The target is an MmcQ/YjbR family DNA-binding protein from Pikeienuella, or possibly one domain of it: MTRGELDAICAALPGAHNVIQWGGASVWKVGGEKGKVFAIHSDWGGEGVVLKPTEMTREIWRDAPGVGLAPYLGRAGWIRIEAGAMAPDDLRALIEASHAINAAKLTKAKRREIGL

The starting binder is an antibody Fv: VH: QVQLVQSGAEVKKPGSSVKVSCKASGGSDSFLSVSWVRQAPGQGLEWMGWIATIIDYTNYAQKFQGRVIITADESSNTAYMELNSLKSEDTAVYYCAKGDERSDKDADPFGDFIFGIWGQGTMVTVSS VL: DIVLTQTPLSLPVSLGDQASISCRSSQSLVDSKGNNLLHWYLQKPGQSPKLLIYKASNRASGVPDRFSGSGSGTDFTLKISRVEAEDLGVYFCSQDLVDSPLTFGAGTKLELK

Here is the predicted structure of the unmutated complex.
């Protein structure tokens, strides 16, 4: 899955907002510019995506090649998935799950504004 | 170049609380990750915890869990460390620290725990 | 927690000597990318710690080339080829392996004989 395909998936999710930061990383937030990050796609040290899985999903993928704890964010339970390490449908499901986990951190009012 | 400037020295009584500030200046996105490290007189370095502001996450060393609160105010680019129920053994210099945001061949874009940038330290003295 | 054991705790030297400081970890410090997540700091009296070496062997900006780091896995060494007066102080190793709390060694005091 390319960066463009990843960005298209993220952009389609309710309340999605994109910003480019940190040397070209594509940062996706739910709830606007001051919302919650749910996916980060970058090519620093190779193409990959950082997202928040459920604990069960993290355990399922724990030992998978090209999947590991995210630098710094791994202590918060975030993982990094190298490009090509995961089937596109599985990756889409993880992005959608990360969006849902982080959208749950928004206020009730903000969730209503974005149709959740 | 990013700089971390901390609040001034404090003298506290046992049982009270202290809140130390750490203001970052000179960089964009400089508060992805800020750690607090303390050093009792004549002793080594002890990591207390950190905040990853971009994901609103804090994590504390077990020794300080329940007594320490680390927060940040992104609008003022300032991190805070509050330590409650102070005892005489909490007498120490308290540092904030972060990864260097200048180009580093191996730098992780989300910040790191390779502390290239330190605050000047804040002496907190707890005496009865 | 990962324990870092530094030896010696005190290292008396004469100026111009070579110095060698060891840091041993209770478990491997290799991350998923193959990096050794072991770092070295120098703290001079009355100052904040200063980063010297990161990821076992990389000199931080502005650090003289008389400082070198080596080792992998659990055993790491910091060497100073010719000690100068400005090198005196306490040296700490640290590790930041993501699955464990960040920890420091107890320090090695480099001091004149």

Numbering is sequential along each chain. Binder residues carry HC (heavy chain) or LC (light chain), and unprefixed residues belong to the target. The site is rich in aromatic loop residues, including W22, W44, Y72 and W78, along with V37 and I40 on strands and R75 in a helix. At the start, CDR-H2 covers W22, V37, L73 and W78, CDR-H3 lies against W44 and Y72, and the CDR-L3 backbone hydrogen-bonds to R75.

Every structure here, and every verdict on whether binding improves, comes from computation rather than experiment. Each mutant is built on and compared with the best design so far, the incumbent, and is dropped unless it takes that place.

With HC I55F and LC L97Y, predicted affinity falls. HC I55 rested on L73 and W78, and the backbone of LC L97 bonded to R75. The mutant cannot be placed reliably on the target, so its contacts offer no explanation.

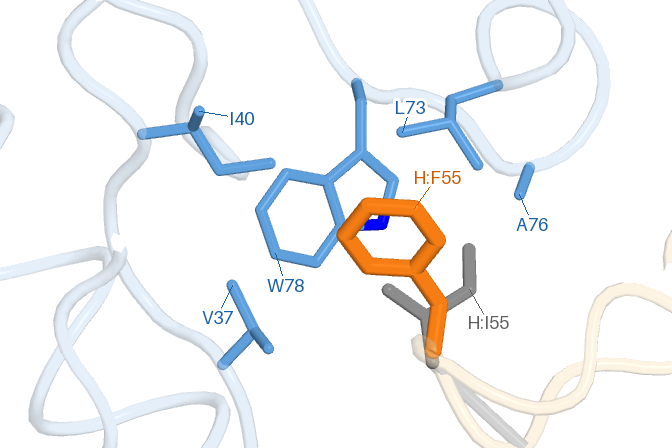
HC I55F is shown with target V37, L73 and W78, with the old side chain gray, the new one orange and target residues blue. Each close-up shows one of several predicted models, with close polar atoms joined by dashes; a bond that most other predictions lack is treated as absent in the text.

HC I55L with HC D108N gives a predicted gain and becomes the incumbent. The leucine keeps L73 and W78 and adds V37, so its branching may suit this hydrophobic patch. HC N108 only grazes P71 and Y72, where the aspartate packed against both and W44. The pose also shifts, bringing HC L32 onto W44 and Y72 and breaking the salt bridge from HC D56 to K36, so the credit cannot be assigned.

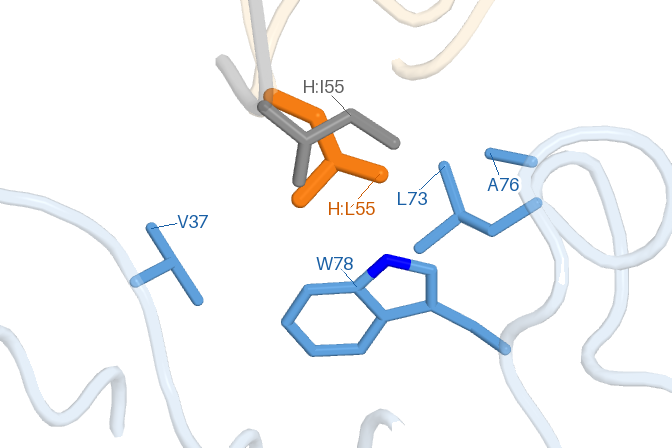
HC I55L is shown with target V37, L73 and W78.

Adding HC D104P and HC A107L is computed to be unfavorable. Neither position had a stable contact, and afterward the leucine merely brushes W44. HC L55 loses V37 and HC E74 loses W22, so the cost may be indirect.

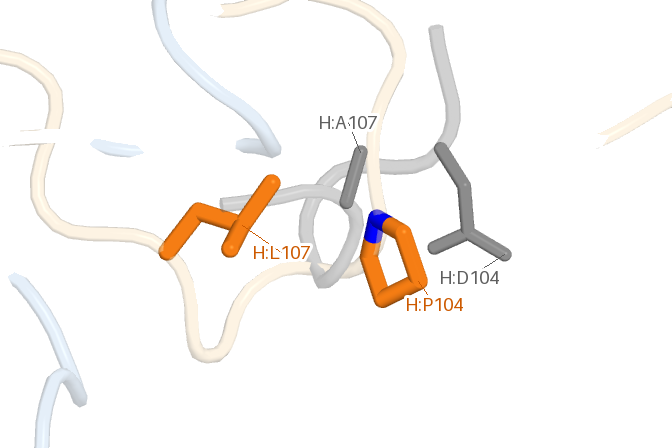
HC A107L and HC D104P are shown with the old binder laid onto the new pose and no target residue close enough to draw.

Predicted affinity rises with HC F110E and LC S32H, and both are kept. HC F110 originally packed on W22, I40 and W44, but in the incumbent it has no lasting contact, and neither does the glutamate. The histidine lies against R62 as the serine did. These contacts do not explain the gain.

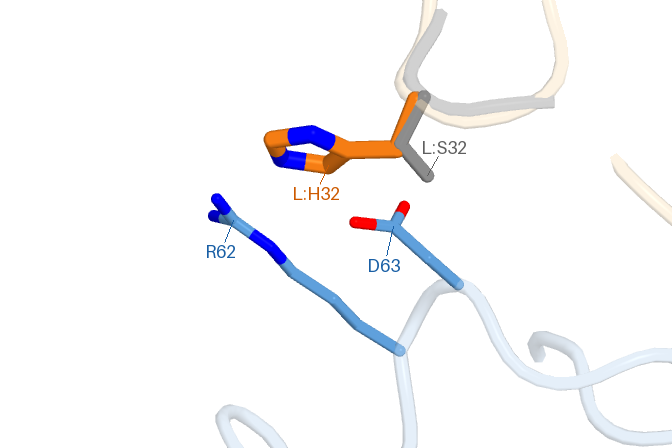
LC S32H is shown with target R62 and D63.

HC F31I and HC D104P together increase predicted affinity, making a new incumbent. HC position 31 skims W22 before and after. HC D104, which by now hydrogen-bonds to Y72, gives way to a proline that packs on W44 and Y72 and forms a backbone-to-backbone hydrogen bond with G45. Proline restricts the backbone and fits well against aromatic faces, so it may settle CDR-H3 here. Elsewhere, HC T53 gains W22 and HC I54 gains W44. The same proline was in an earlier losing mutant, which suggests that its value depends on the surrounding sequence.

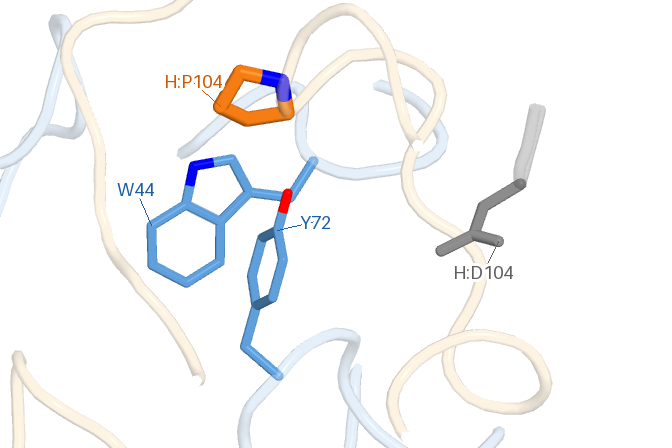
HC D104P is shown with target W44 and Y72, with the old binder laid onto the new pose.

HC I31Y plus HC A107H brings a predicted loss. The tyrosine is as marginal on W22 as the isoleucine was. HC A107 now sits against P71 and Y72, whereas histidine keeps only P71, perhaps for lack of room. The recently gained contacts of HC T53 with W22 and HC I54 with W44 also disappear.

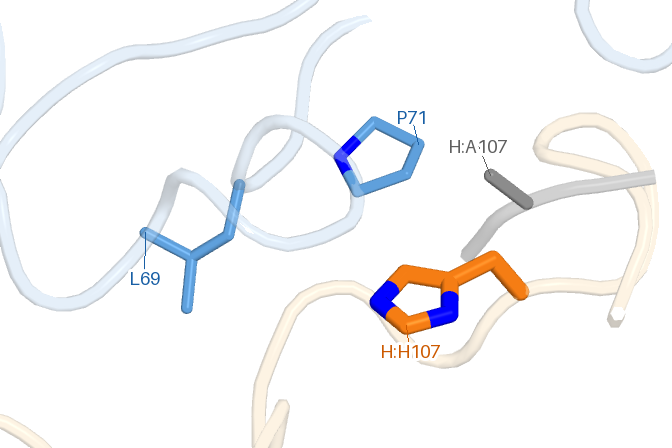
HC A107H is shown with target L69 and P71, with the old binder laid onto the new pose.

For HC T53I with HC F113E, predicted affinity decreases. The isoleucine loses the threonine's hold on W22. The glutamate still packs on R75 and adds a salt bridge, but the pair loses despite this charge match. An aromatic ring is itself a good partner for arginine, and pays less for shedding water than a carboxylate does.

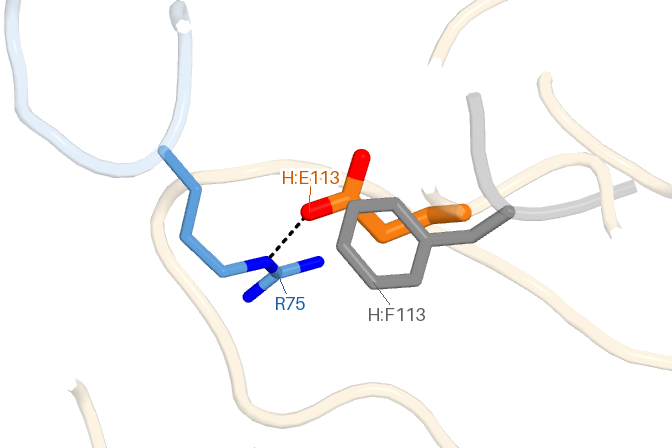
HC F113E is shown with target R75.

HC E101R and HC F113I are computed to be unfavorable together. The glutamate hydrogen-bonded to Y72, while arginine only packs against it, consistent with the tyrosine hydroxyl needing an acceptor. Isoleucine maintains contact with R75, though without a ring.

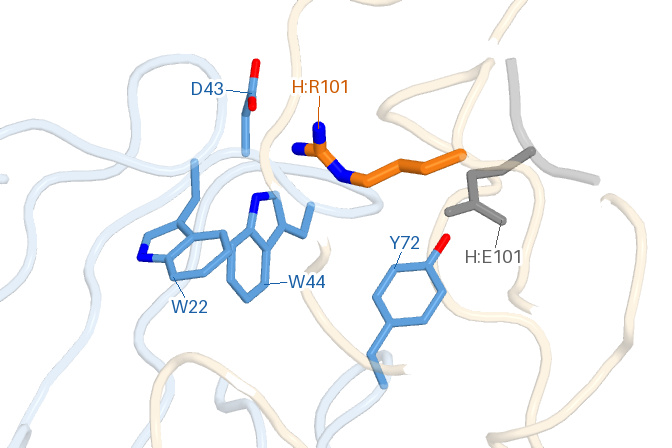
HC E101R is shown with target W22, D43, W44 and Y72.

A large predicted loss follows HC A52G and HC I54V. The alanine lightly touched Y72 and L73, and glycine retains only the faint Y72 contact. HC I54 reaches into a hydrophobic pocket formed by W22, V27, I40, W44 and L73. Valine, one carbon shorter, misses V27 and I40, which probably leaves the pocket underfilled. Glycine may loosen the loop as well.

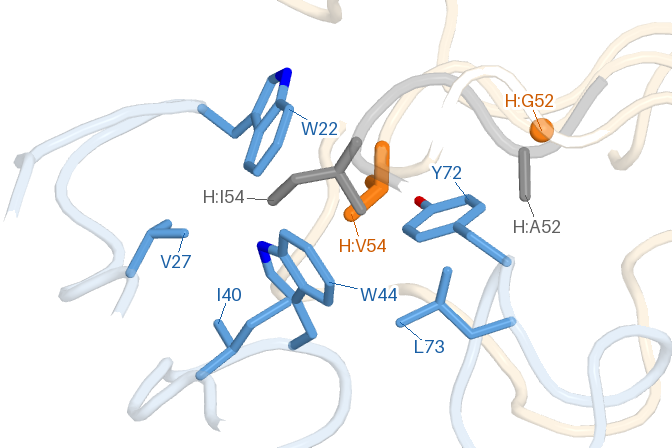
HC I54V and HC A52G are shown with target W22, V27, I40, W44, Y72 and L73.

With HC S33N and HC I54F, predicted affinity falls sharply. The asparagine keeps the serine's packing on Y72 and adds a hydrogen bond to that residue's backbone. Phenylalanine loses V27, and the nearby HC L32 and HC T53 lose W44 and W22, respectively. Since both a smaller and a larger replacement for HC I54 appear in heavy losses, the pocket seems to select for shape as well as hydrophobicity.

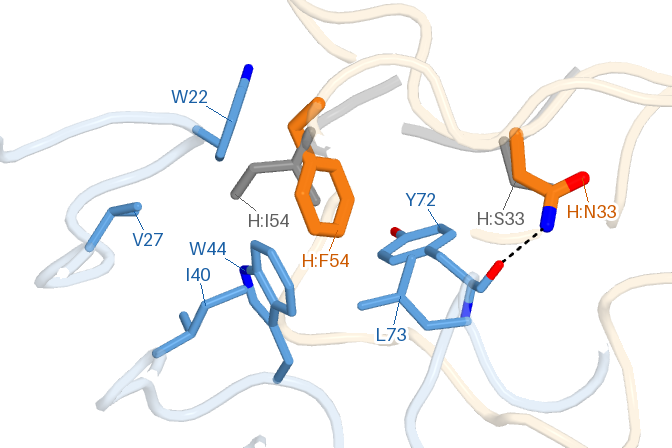
HC I54F and HC S33N are shown with target W22, V27, I40, W44, Y72 and L73.

Combining HC L32F with HC K105R lowers predicted affinity. The leucine touched W22, W44 and Y72, and phenylalanine trades W44 for L73. The arginine makes a salt bridge to D43 and packs on W44, but lacks the lysine's backbone bond to G45. HC I54 also loses W44, so the bulkier ring may be disturbing the pocket.

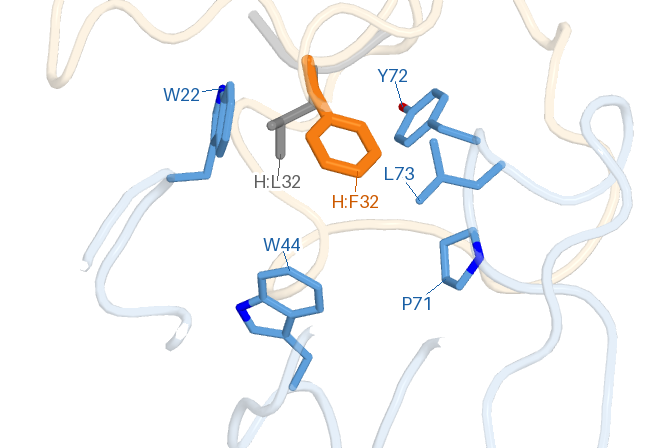
HC L32F is shown with target W22, W44, Y72 and L73.

HC F113S with LC D96N yields a predicted loss. Serine hardly reaches R75, which the phenylalanine covered. LC position 96 keeps its hydrogen bond to R75, since that comes from the backbone. Reduced packing is a plausible cause, although removing a negative charge near the arginine could also matter.

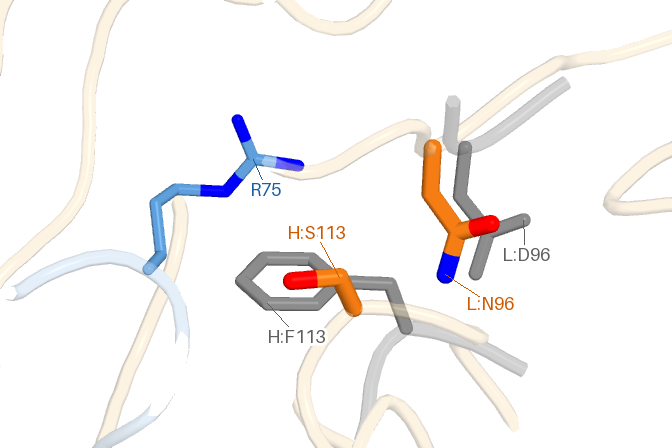
LC D96N and HC F113S are shown with target R75.

Predicted affinity increases with HC S33Q and HC K105R, and this mutant takes over as the incumbent. Glutamine packs on Y72 as serine did. This time the arginine keeps the lysine's D43 packing and G45 backbone bond, while adding a salt bridge to D43 and a backbone bond to G46. Glycines leave the main chain accessible for such pairing. Arginine did not rescue the mutant with HC L32F, so its apparent benefit may depend on preserving that pairing.

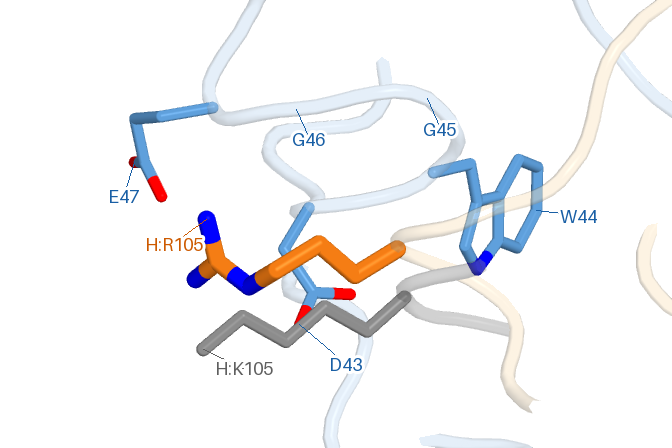
HC K105R is shown with target D43, W44, G45, G46 and E47.

HC I31H and HC R105Q produce a steep drop in predicted affinity. HC position 31 remains at the fringe of W22. The glutamine has no stable contact at all, giving up both the D43 salt bridge and the backbone bonds to G45 and G46. A positive charge may be what holds this stretch of CDR-H3 against the acidic loop.

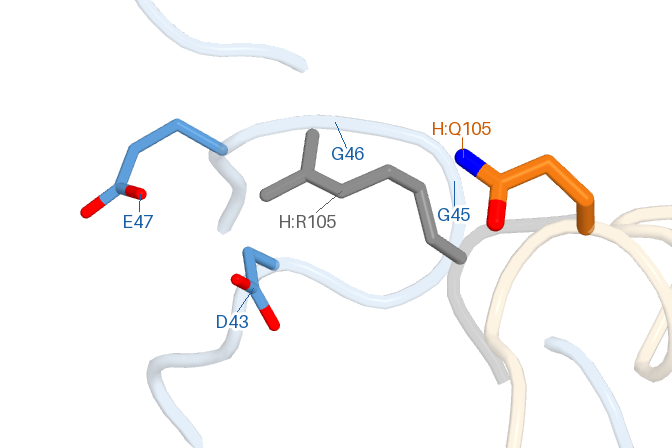
HC R105Q is shown with target D43, G45, G46 and E47.

The pair HC I31W and HC P109F is computed to be unfavorable. Tryptophan loses even the light touch on W22. The proline lay along L69, A70 and P71, whereas phenylalanine moves to P71 and Y72, and HC Q33 loses Y72. The compact proline probably fits this stretch better. New salt bridges from HC D56 to K36 and HC E110 to R62 do not compensate.

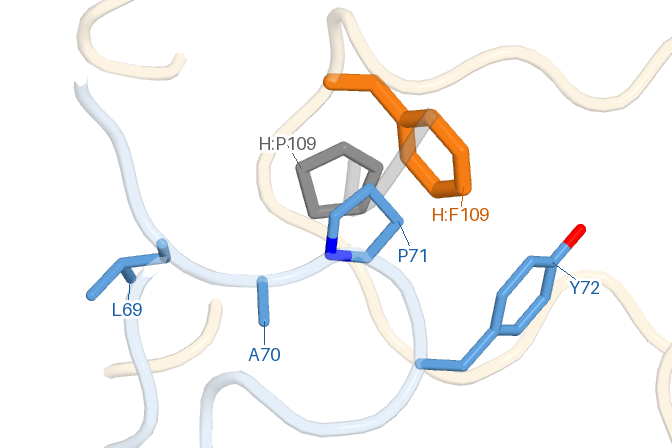
HC P109F is shown with target L69, A70, P71 and Y72.

With HC T53F and HC F113D, the predicted loss is large. The new phenylalanine still contacts W22, but neighboring HC I54 loses I40 and W44, suggesting crowding at the pocket. Aspartate replaces packing on R75 with a salt bridge. Every replacement of HC F113 has lost, which points toward the ring, though each came with a second mutation.

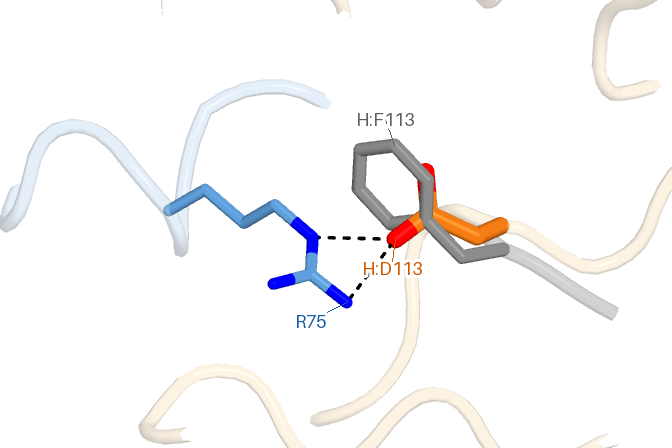
HC F113D is shown with target R75.

The best design overall carries HC F31I, HC S33Q, HC I55L, HC D104P, HC K105R, HC D108N, HC F110E and LC S32H. Its interface is modelled with confidence, and its predicted affinity is far above that of the start: VH: QVQLVQSGAEVKKPGSSVKVSCKASGGSDSILQVSWVRQAPGQGLEWMGWIATILDYTNYAQKFQGRVIITADESSNTAYMELNSLKSEDTAVYYCAKGDERSPRDANPEGDFIFGIWGQGTMVTVSS VL: DIVLTQTPLSLPVSLGDQASISCRSSQSLVDHKGNNLLHWYLQKPGQSPKLLIYKASNRASGVPDRFSGSGSGTDFTLKISRVEAEDLGVYFCSQDLVDSPLTFGAGTKLELK

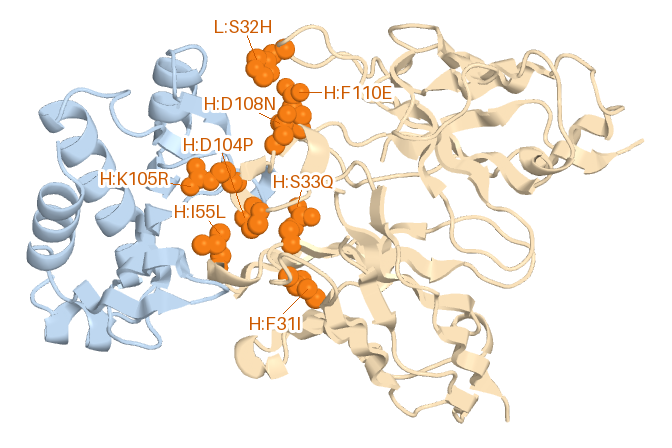
The whole final complex is shown with the target pale blue, the binder pale orange and the side chains that differ from the start as orange spheres.

The predictions favor a binder with medium-sized aliphatic side chains on the hydrophobic part of the site: HC I54 in the pocket of W22, V27, I40, W44 and L73, HC L55 over V37, L73 and W78, and HC L32 against W22, W44 and Y72. Beside them, HC T53 rests on W22, a contact that many losing mutants give up.

In CDR-H3, they favor compact residues at HC P104, HC A107 and HC P109, an acceptor for Y72 at HC E101, and a positive side chain at HC R105 facing D43, with backbone pairing to G45 and G46. Target R75 appears best served by the ring of HC F113 together with backbone hydrogen bonds from CDR-L3.

Because all mutations came in pairs, these preferences are inferences. They argue against resizing HC I54, adding bulk around the pocket or at HC A107 and HC P109, putting a ring back at HC position 31, neutralizing HC R105, or trading aromatic packing on R75 for a salt bridge.